Designing a minibinder for a Glycomyces TfoX N-terminal domain protein

This site on the TfoX N-terminal domain-containing protein from Glycomyces poses a mixed chemical problem. Methionines and aromatic rings lie beside glycine-rich loops and positive charges, so a binder must cover greasy surface without stranding polar groups. All structures and binding effects here are computed estimates, untested by experiment.

Target sequence: MAYDKALADRVREIMDNRPYVTEKNMFGGPCFFAHGNMAAAVLGGGGAMIRVGHDDFADLLLEPGAEPMVMGGNDSKTWIRIDESVCASDEQLRPWIERGLAYAESLPRKSLGGRHLKLRSLPPGRAAAAGA

Starting binder, 89 residues: MTDYEELEALAKKYPEKDVEEYNKEARKLVKNQEKEILSIKDKKELVDYLINHANFFISFQGISEDDEESKEKVRASFFQIFLPYLDKL

A model of the two together, with the target as the first chain:
């Protein structure tokens, strides 16, 4: 399956200032994780899907180009698909990506099995210099 | 304990009859993604792939983060459905 590589690069740029963001290919394109929790994915066949909170879901569906993600004939209650027109606009894309990141960052950190994500190392801080 | 061993334990705890409600959807996923699954030649990578898809399904369905039993059943279901592919590696 093909995905829009330029869109994926733009998503990476939006996420570049966030620690602990990692990628894994799923659904025909890159899926992005924050603290081990899925935040967003660029889809094979076009568009992206964004993870949002249950309490925000209904209101966010009112936004242009947003609809429930559908898989196997079932609508999700936590994943929103944003169409290619939304993705084409950096002004529209950025808030959607930031919502997915914020939601994923709010969840307990996951390391299910401890091997699916490679977290960026943070530079040593005061504690590392002191504890030696 | 490896991810594989942890999933294997869950599959013993929740045999196929106990997770039937998830198996149909897991089979649809595997069928739709079979080309990608077959392209993964490293067993650890395929285990990570199935875990990520199980976790996606958990989130997709709106299963509560504190519903450990349902989350474990989904993971057991996905392991059982992926097993024929894991066994080829």
């Amino acid at each position: 399956m093909a995905y829009d590589k330029a869109l994926a690069d733009r998503v990476r740029e939006i996420m570049d200032n966030r620690p602990y963001v990692t990628e894994k290919n799923m659904f025909g394109g890159p899926c992005f994780f924050a603290h081990g929790n899925m935040a967003a994915a660029v889809l094979g066949g076009g568009g992206a899907m964004i993870r949002v909170g249950h309490d925000d879901f209904a209101d966010l569906l009112l936004e242009p180009g947003a609809e429930p993600m559908v898989m196997g004939g079932n609508d999700s209650k936590t994943w929103i698909r944003i169409d290619e027109s939304v993705c084409a606009s950096d002004e529209q894309l950025r808030p959607w990506i930031e919502r997915g990141l914020a939601y994923a960052e709010s969840l307990p950190r996951k390391s299910l099995g401890g091997r699916h994500l490679k977290l960026r190392s943070l530079p040593p801080g005061r504690a590392a210099a002191a504890g030696a | 304990m490896t991810d594989y061993e942890e999933l294997e334990a869950l599959a013993k705890k929740y045999p196929e009859k106990d997770v039937e409600e998830y198996n149909k959807e897991a089979r649809k996923l595997v069928k739709n993604q079979e080309k990608e699954i077959l392209s993964i030649k490293d067993k650890k990578e395929l285990v990570d792939y199935l875990i990520n898809h199980a976790n996606f399904f958990i989130s997709f369905q709106g299963i509560s983060e504190d519903d450990e039993e349902s989350k474990e059943k989904v993971r057991a279901s996905f392991f059982q459905i992926f097993l024929p592919y894991l066994d080829k590696l």

Each round alters the running best, and substitutions carry forward only where stated. Residues belong to the binder unless marked as the target's.

1. Ser59, on helix 3, hydrogen-bonds to target Trp79 and, through its backbone, to target Thr78. Is the S59A variant expected to keep, gain or lose binding? Result: Likely to lose a great deal. No reliable complex emerges. Alanine lacks the hydroxyl, which suggests that the bond to the tryptophan matters.

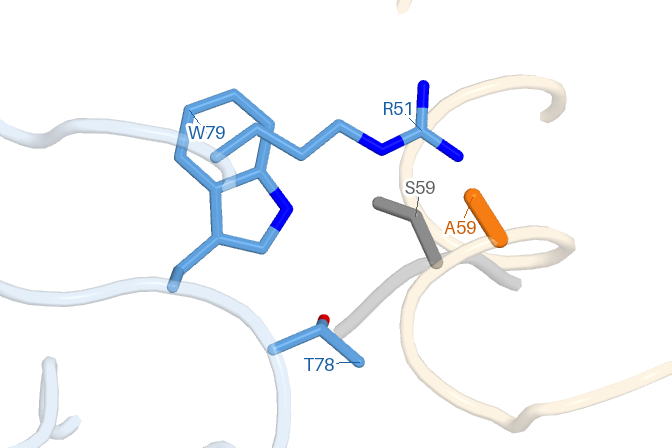
S59A overlaid on the earlier pose, with the old side chain gray, the new one orange, and target Arg51, Thr78 and Trp79 blue. Each close-up shows one of several predicted models, with close polar atoms joined by dashes; the text follows the consensus of the predictions, so the two can differ.

2. Gln33, on helix 2, has no lasting target contact. Does Q33Y affect binding? Result: It seems to, as predicted binding improves. Tyr33 rests against target Phe27, probably burying nonpolar surface between the rings. Q33Y carries forward.

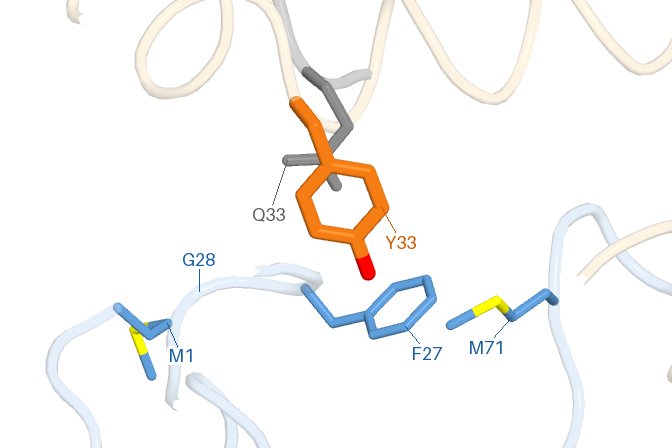
Q33Y with target Phe27, Gly28 and Met71.

3. On helix 3, Asn52 touches target Met26 and Phe33, while Phe56 nestles among target Phe27, Met38, Met49, Met71 and Trp79. Can N52W with F56M out-bind the running best? Result: No, it is predicted to fall far short. The binder finds no convincing placement. Tryptophan may crowd its neighbors, or methionine may replace the ring poorly; the pairing leaves this unresolved.

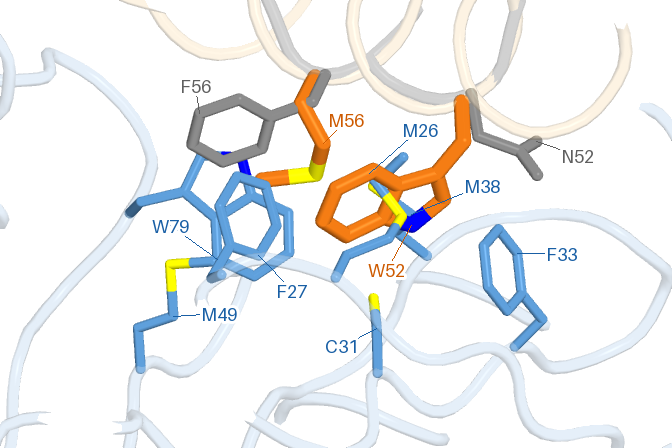
N52W and F56M overlaid on the earlier pose, with target Met26, Phe27, Phe33 and Trp79.

4. F56K changes only the ring in that pocket of target methionines and aromatics. What's the binding verdict? Result: Unfavorable, with much weaker predicted binding. The model settles on no dependable arrangement, plausibly because burying a charge among nonpolar groups is costly.

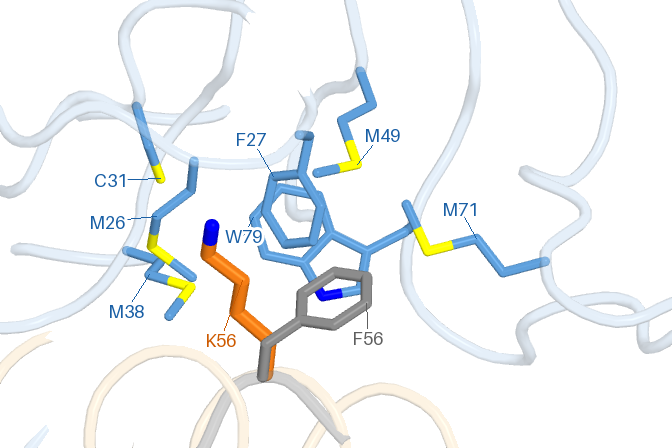
F56K overlaid on the earlier pose, with target Phe27, Met38, Met49 and Trp79.

5. Glu25, on helix 2, hydrogen-bonds to target Asn74. How does predicted affinity change with E25K? Result: It rises. Lys25 only grazes that asparagine, while Glu65 gains a salt bridge to target Arg51. The local contacts do not explain the gain. E25K carries forward.

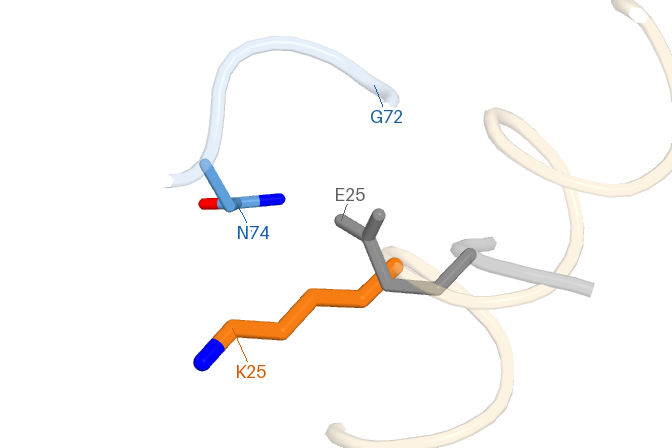
E25K with target Gly72 and Asn74.

6. Tyr49, on helix 3, leans on target Met26. Should we expect Y49V to keep, gain or lose binding? Result: Likely to lose binding. Valine makes no lasting contact and seems too short to reach. Glu36 also loses contacts with target Met26 and Phe27, and Glu6 its salt bridge to target Arg115.

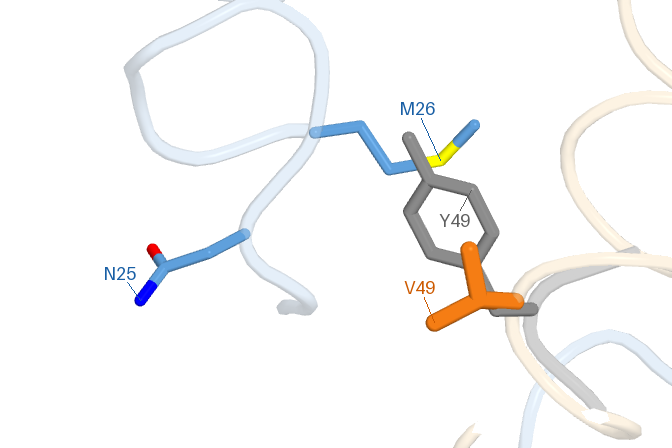
Y49V with target Asn25 and Met26.

7. Glu36, on helix 2, lies against target Met26 and hydrogen-bonds to the backbone of target Phe27 and Gly28. Does E36S affect binding? Result: It seems to, as modeled binding weakens. Serine holds none of these contacts, and Tyr33 and Tyr49 part from target Met71 and Met26, respectively. The carboxylate may steady the surrounding packing by gripping backbone NH groups.

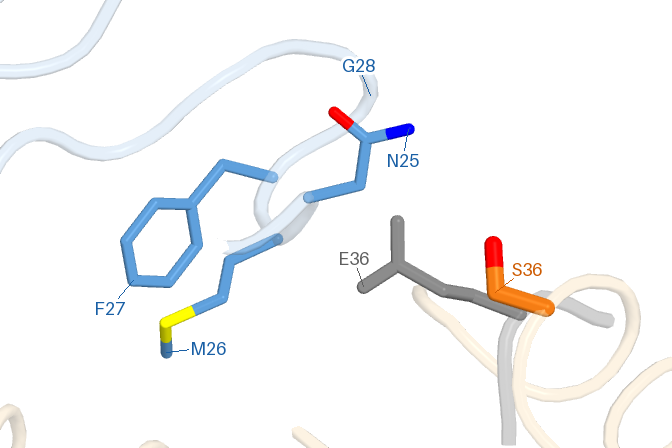
E36S with target Met26, Phe27 and Gly28.

8. Tyr33 touches target Phe27 and Met71. Phe60, on helix 3, covers target Met69, Val70, Met71, Asn74, Asp75, Ser76 and Trp79. Can Y33K with F60N out-bind the running best? Result: No, it falls far short in the prediction. No trustworthy complex forms. Lost aromatic packing is a likely cause, though neither substitution can be singled out.

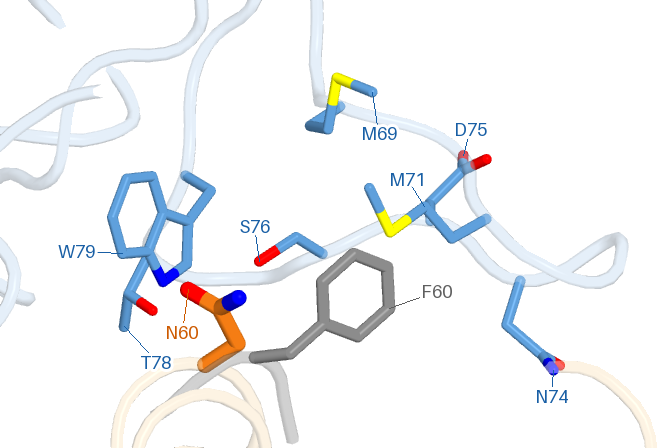
F60N overlaid on the earlier pose, with target Met71, Asn74, Ser76 and Trp79.

9. Glu65, in a loop, forms salt bridges with target Arg51 and Lys110. What's the verdict on E65Y? Result: Indifferent, with no real change in predicted binding. Tyr65 meets target Pro108, and Glu6 loses its bridge to target Arg115. New packing may offset the lost charge pairs. Glu65 stays.

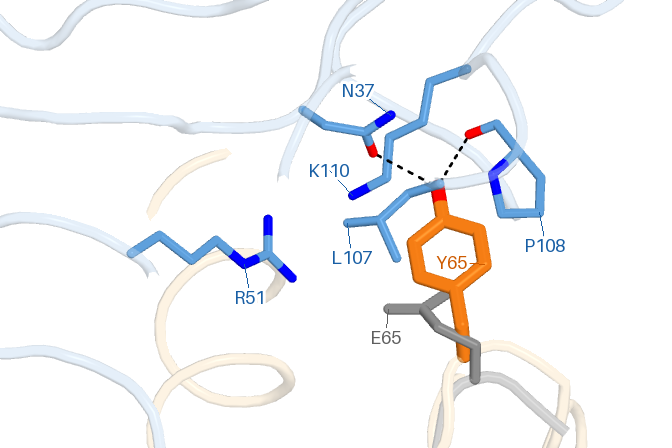
E65Y with target Arg51, Pro108 and Lys110.

10. Asp3, on helix 1, pairs with target Arg115, and Phe56 occupies the nonpolar pocket. What happens to predicted affinity with D3F and F56V? Result: It falls sharply. The binder's position becomes uncertain. Valine probably underfills the pocket, although removing the salt bridge may contribute.

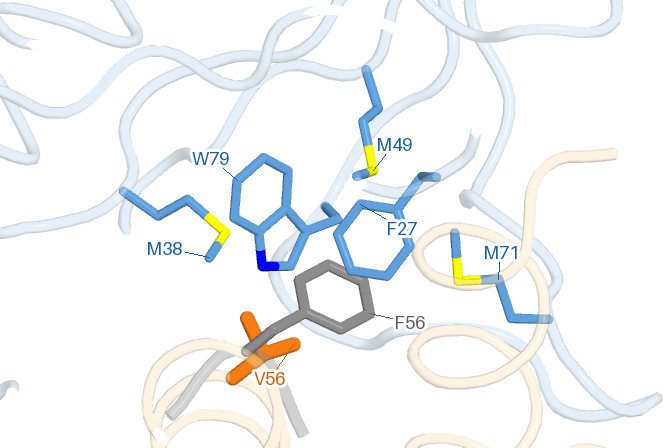
F56V overlaid on the earlier pose, with target Phe27, Met38, Met49 and Trp79.

11. Tyr49 contacts target Met26, while Phe56 contacts target Phe27 and the rest of the pocket. Is Y49L with F56E expected to keep, gain or lose binding? Result: Likely to lose heavily. No credible docking emerges. A buried charge would echo round 4, but losing the tyrosine could also hurt, as in round 6.

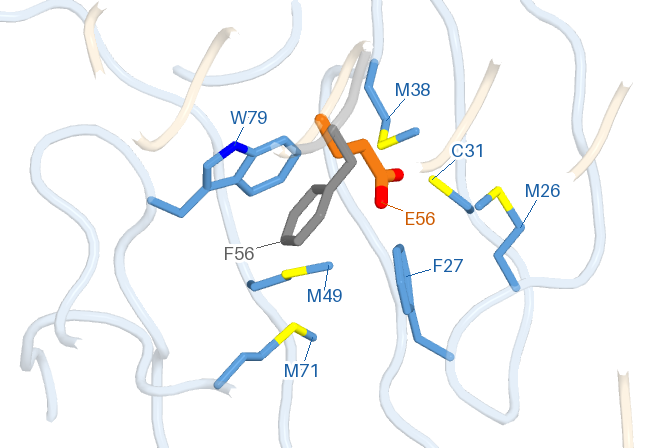
F56E overlaid on the earlier pose, with target Phe27, Met38, Met71 and Trp79.

12. His53, on helix 3, touches target Met26 and Phe27, and Phe60 lies along the target loop around Asn74. Do H53M and F60Q together affect binding? Result: They seem to, as predicted binding improves. Met53 contacts target Phe27. Gln60 hydrogen-bonds to the backbone of target Met71 and Asn74, touches target Ser76, and bonds backbone to backbone with target Lys77. Elsewhere, Lys25 gains a backbone hydrogen bond to target Asn74, Asp3 packs against target Arg115, and Asn32 replaces Lys28 against target Gly72. Glutamine may satisfy the loop's polar groups, but neither substitution is tested alone. Both carry forward.

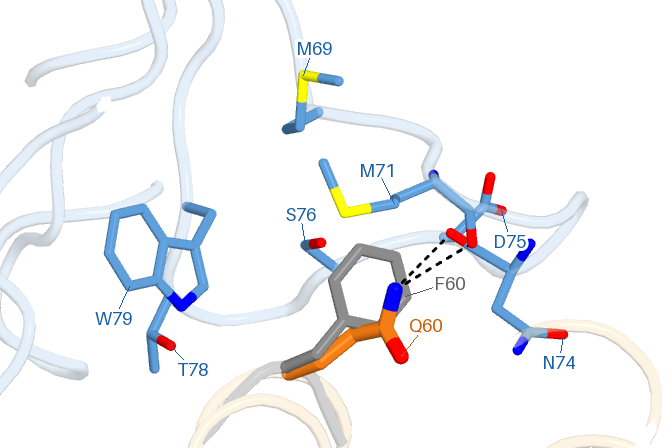
F60Q with target Met71, Asn74 and Ser76.

13. Glu36 still reaches target Met26 and the backbone of target Phe27 and Gly28. Can the E36D variant out-bind the running best? Result: No, it is predicted to fall short. Aspartate merely brushes those residues. It keeps the charge but is one carbon shorter, so reach appears to matter.

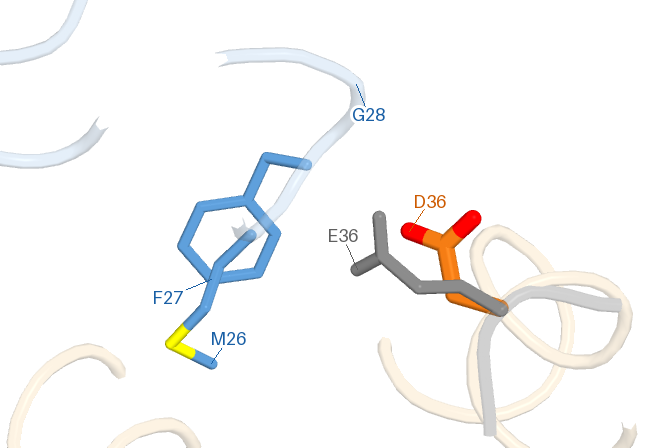
E36D with target Met26, Phe27 and Gly28.

14. Glu6, on helix 1, bridges to target Arg115, whereas Lys44, on helix 3, has no regular target partner. What's the verdict on E6K with K44E? Result: Indifferent, with computed binding about the same. Neither new residue engages the target steadily, suggesting that this salt bridge is dispensable. Neither is kept.

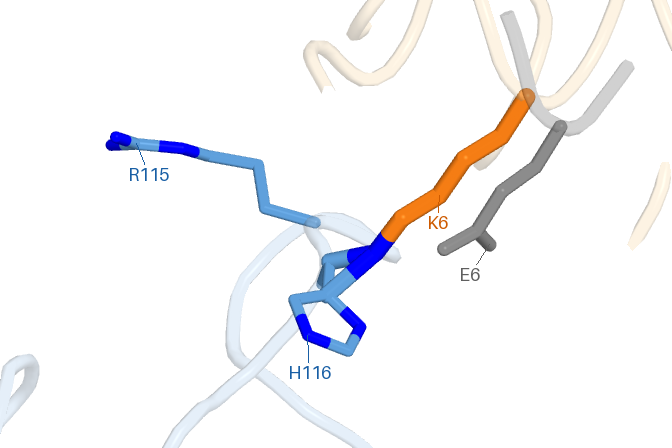
E6K with target Arg115 and His116.

15. K44E now comes alone, reversing the charge of that unengaged lysine. How does predicted affinity respond? Result: It holds steady. Glu44 likewise finds no lasting partner, probably explaining the tolerance, although Asp3 loses its packing against target Arg115. Lys44 stays.

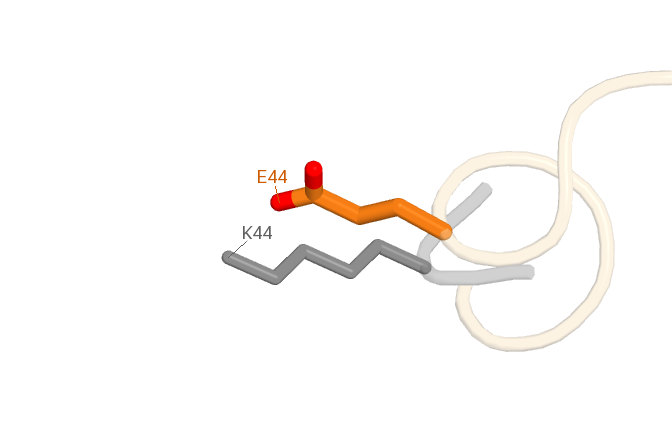
K44E, with no target residue near enough to draw.

16. Ile51, on helix 3, touches target Gly114. Is I51V expected to keep, gain or lose binding? Result: Likely to keep it. The smaller valine gives up that contact, which therefore seems to contribute little. Ile51 stays.

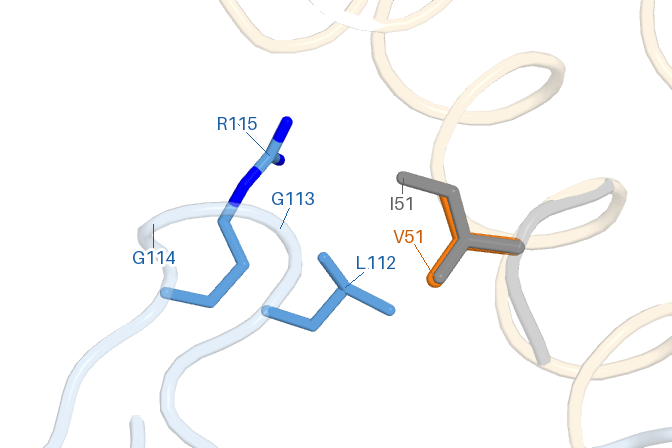
I51V with target Leu112, Gly113, Gly114 and Arg115.

17. E36F puts a ring in place of the carboxylate bonded to the backbone of target Phe27 and Gly28. Does it affect binding? Result: It seems to, as predicted binding weakens greatly. No well-defined complex remains. Phenylalanine cannot accept those hydrogen bonds and may also crowd the loop.

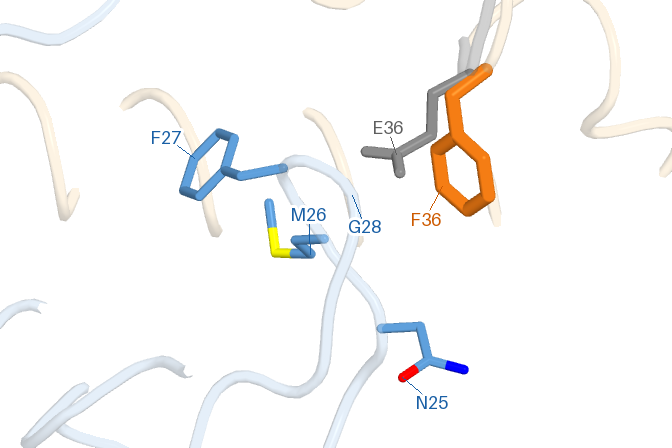
E36F overlaid on the earlier pose, with target Met26, Phe27 and Gly28.

The overall best is the design from round 12, carrying E25K, Q33Y, H53M and F60Q. Its interface is modeled with confidence, and it is predicted to bind far better than the start.

Final sequence: MTDYEELEALAKKYPEKDVEEYNKKARKLVKNYEKEILSIKDKKELVDYLINMANFFISQQGISEDDEESKEKVRASFFQIFLPYLDKL

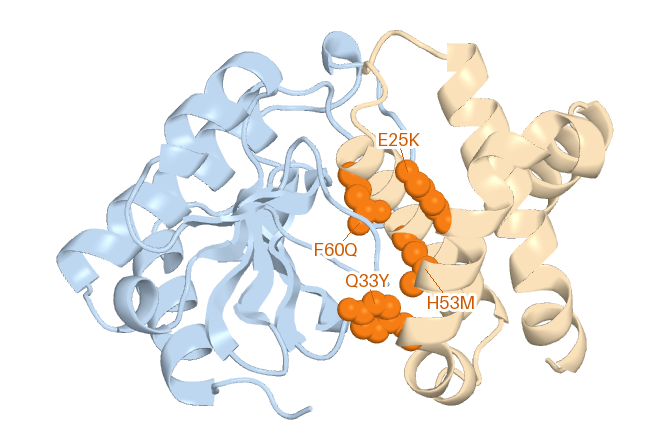
The final complex, with the target pale blue, the binder pale orange, and side chains that differ from the start as orange spheres.

What, then, does this target want? The predictions favor an interface carried by binder helices 2 and 3. Phe56 fills the pocket of methionines and aromatics, Tyr33 covers target Phe27 and Met71, and Tyr49 covers target Met26. Around this core they favor well-placed polar groups: a long carboxylate at position 36 for the target backbone, and a small hydroxyl at 59 for target Trp79. Met53 and Gln60 are favored as a pair, and lysine is preferred to glutamate at 25.

Positions 6, 44, 51 and 65 tolerate the substitutions tried. The predictions argue against putting a charge at 56, removing the hydroxyl at 59, shrinking Tyr49, or making position 36 shorter or aromatic. Every variant lacking Phe56 fares far worse, though most also carry a second substitution.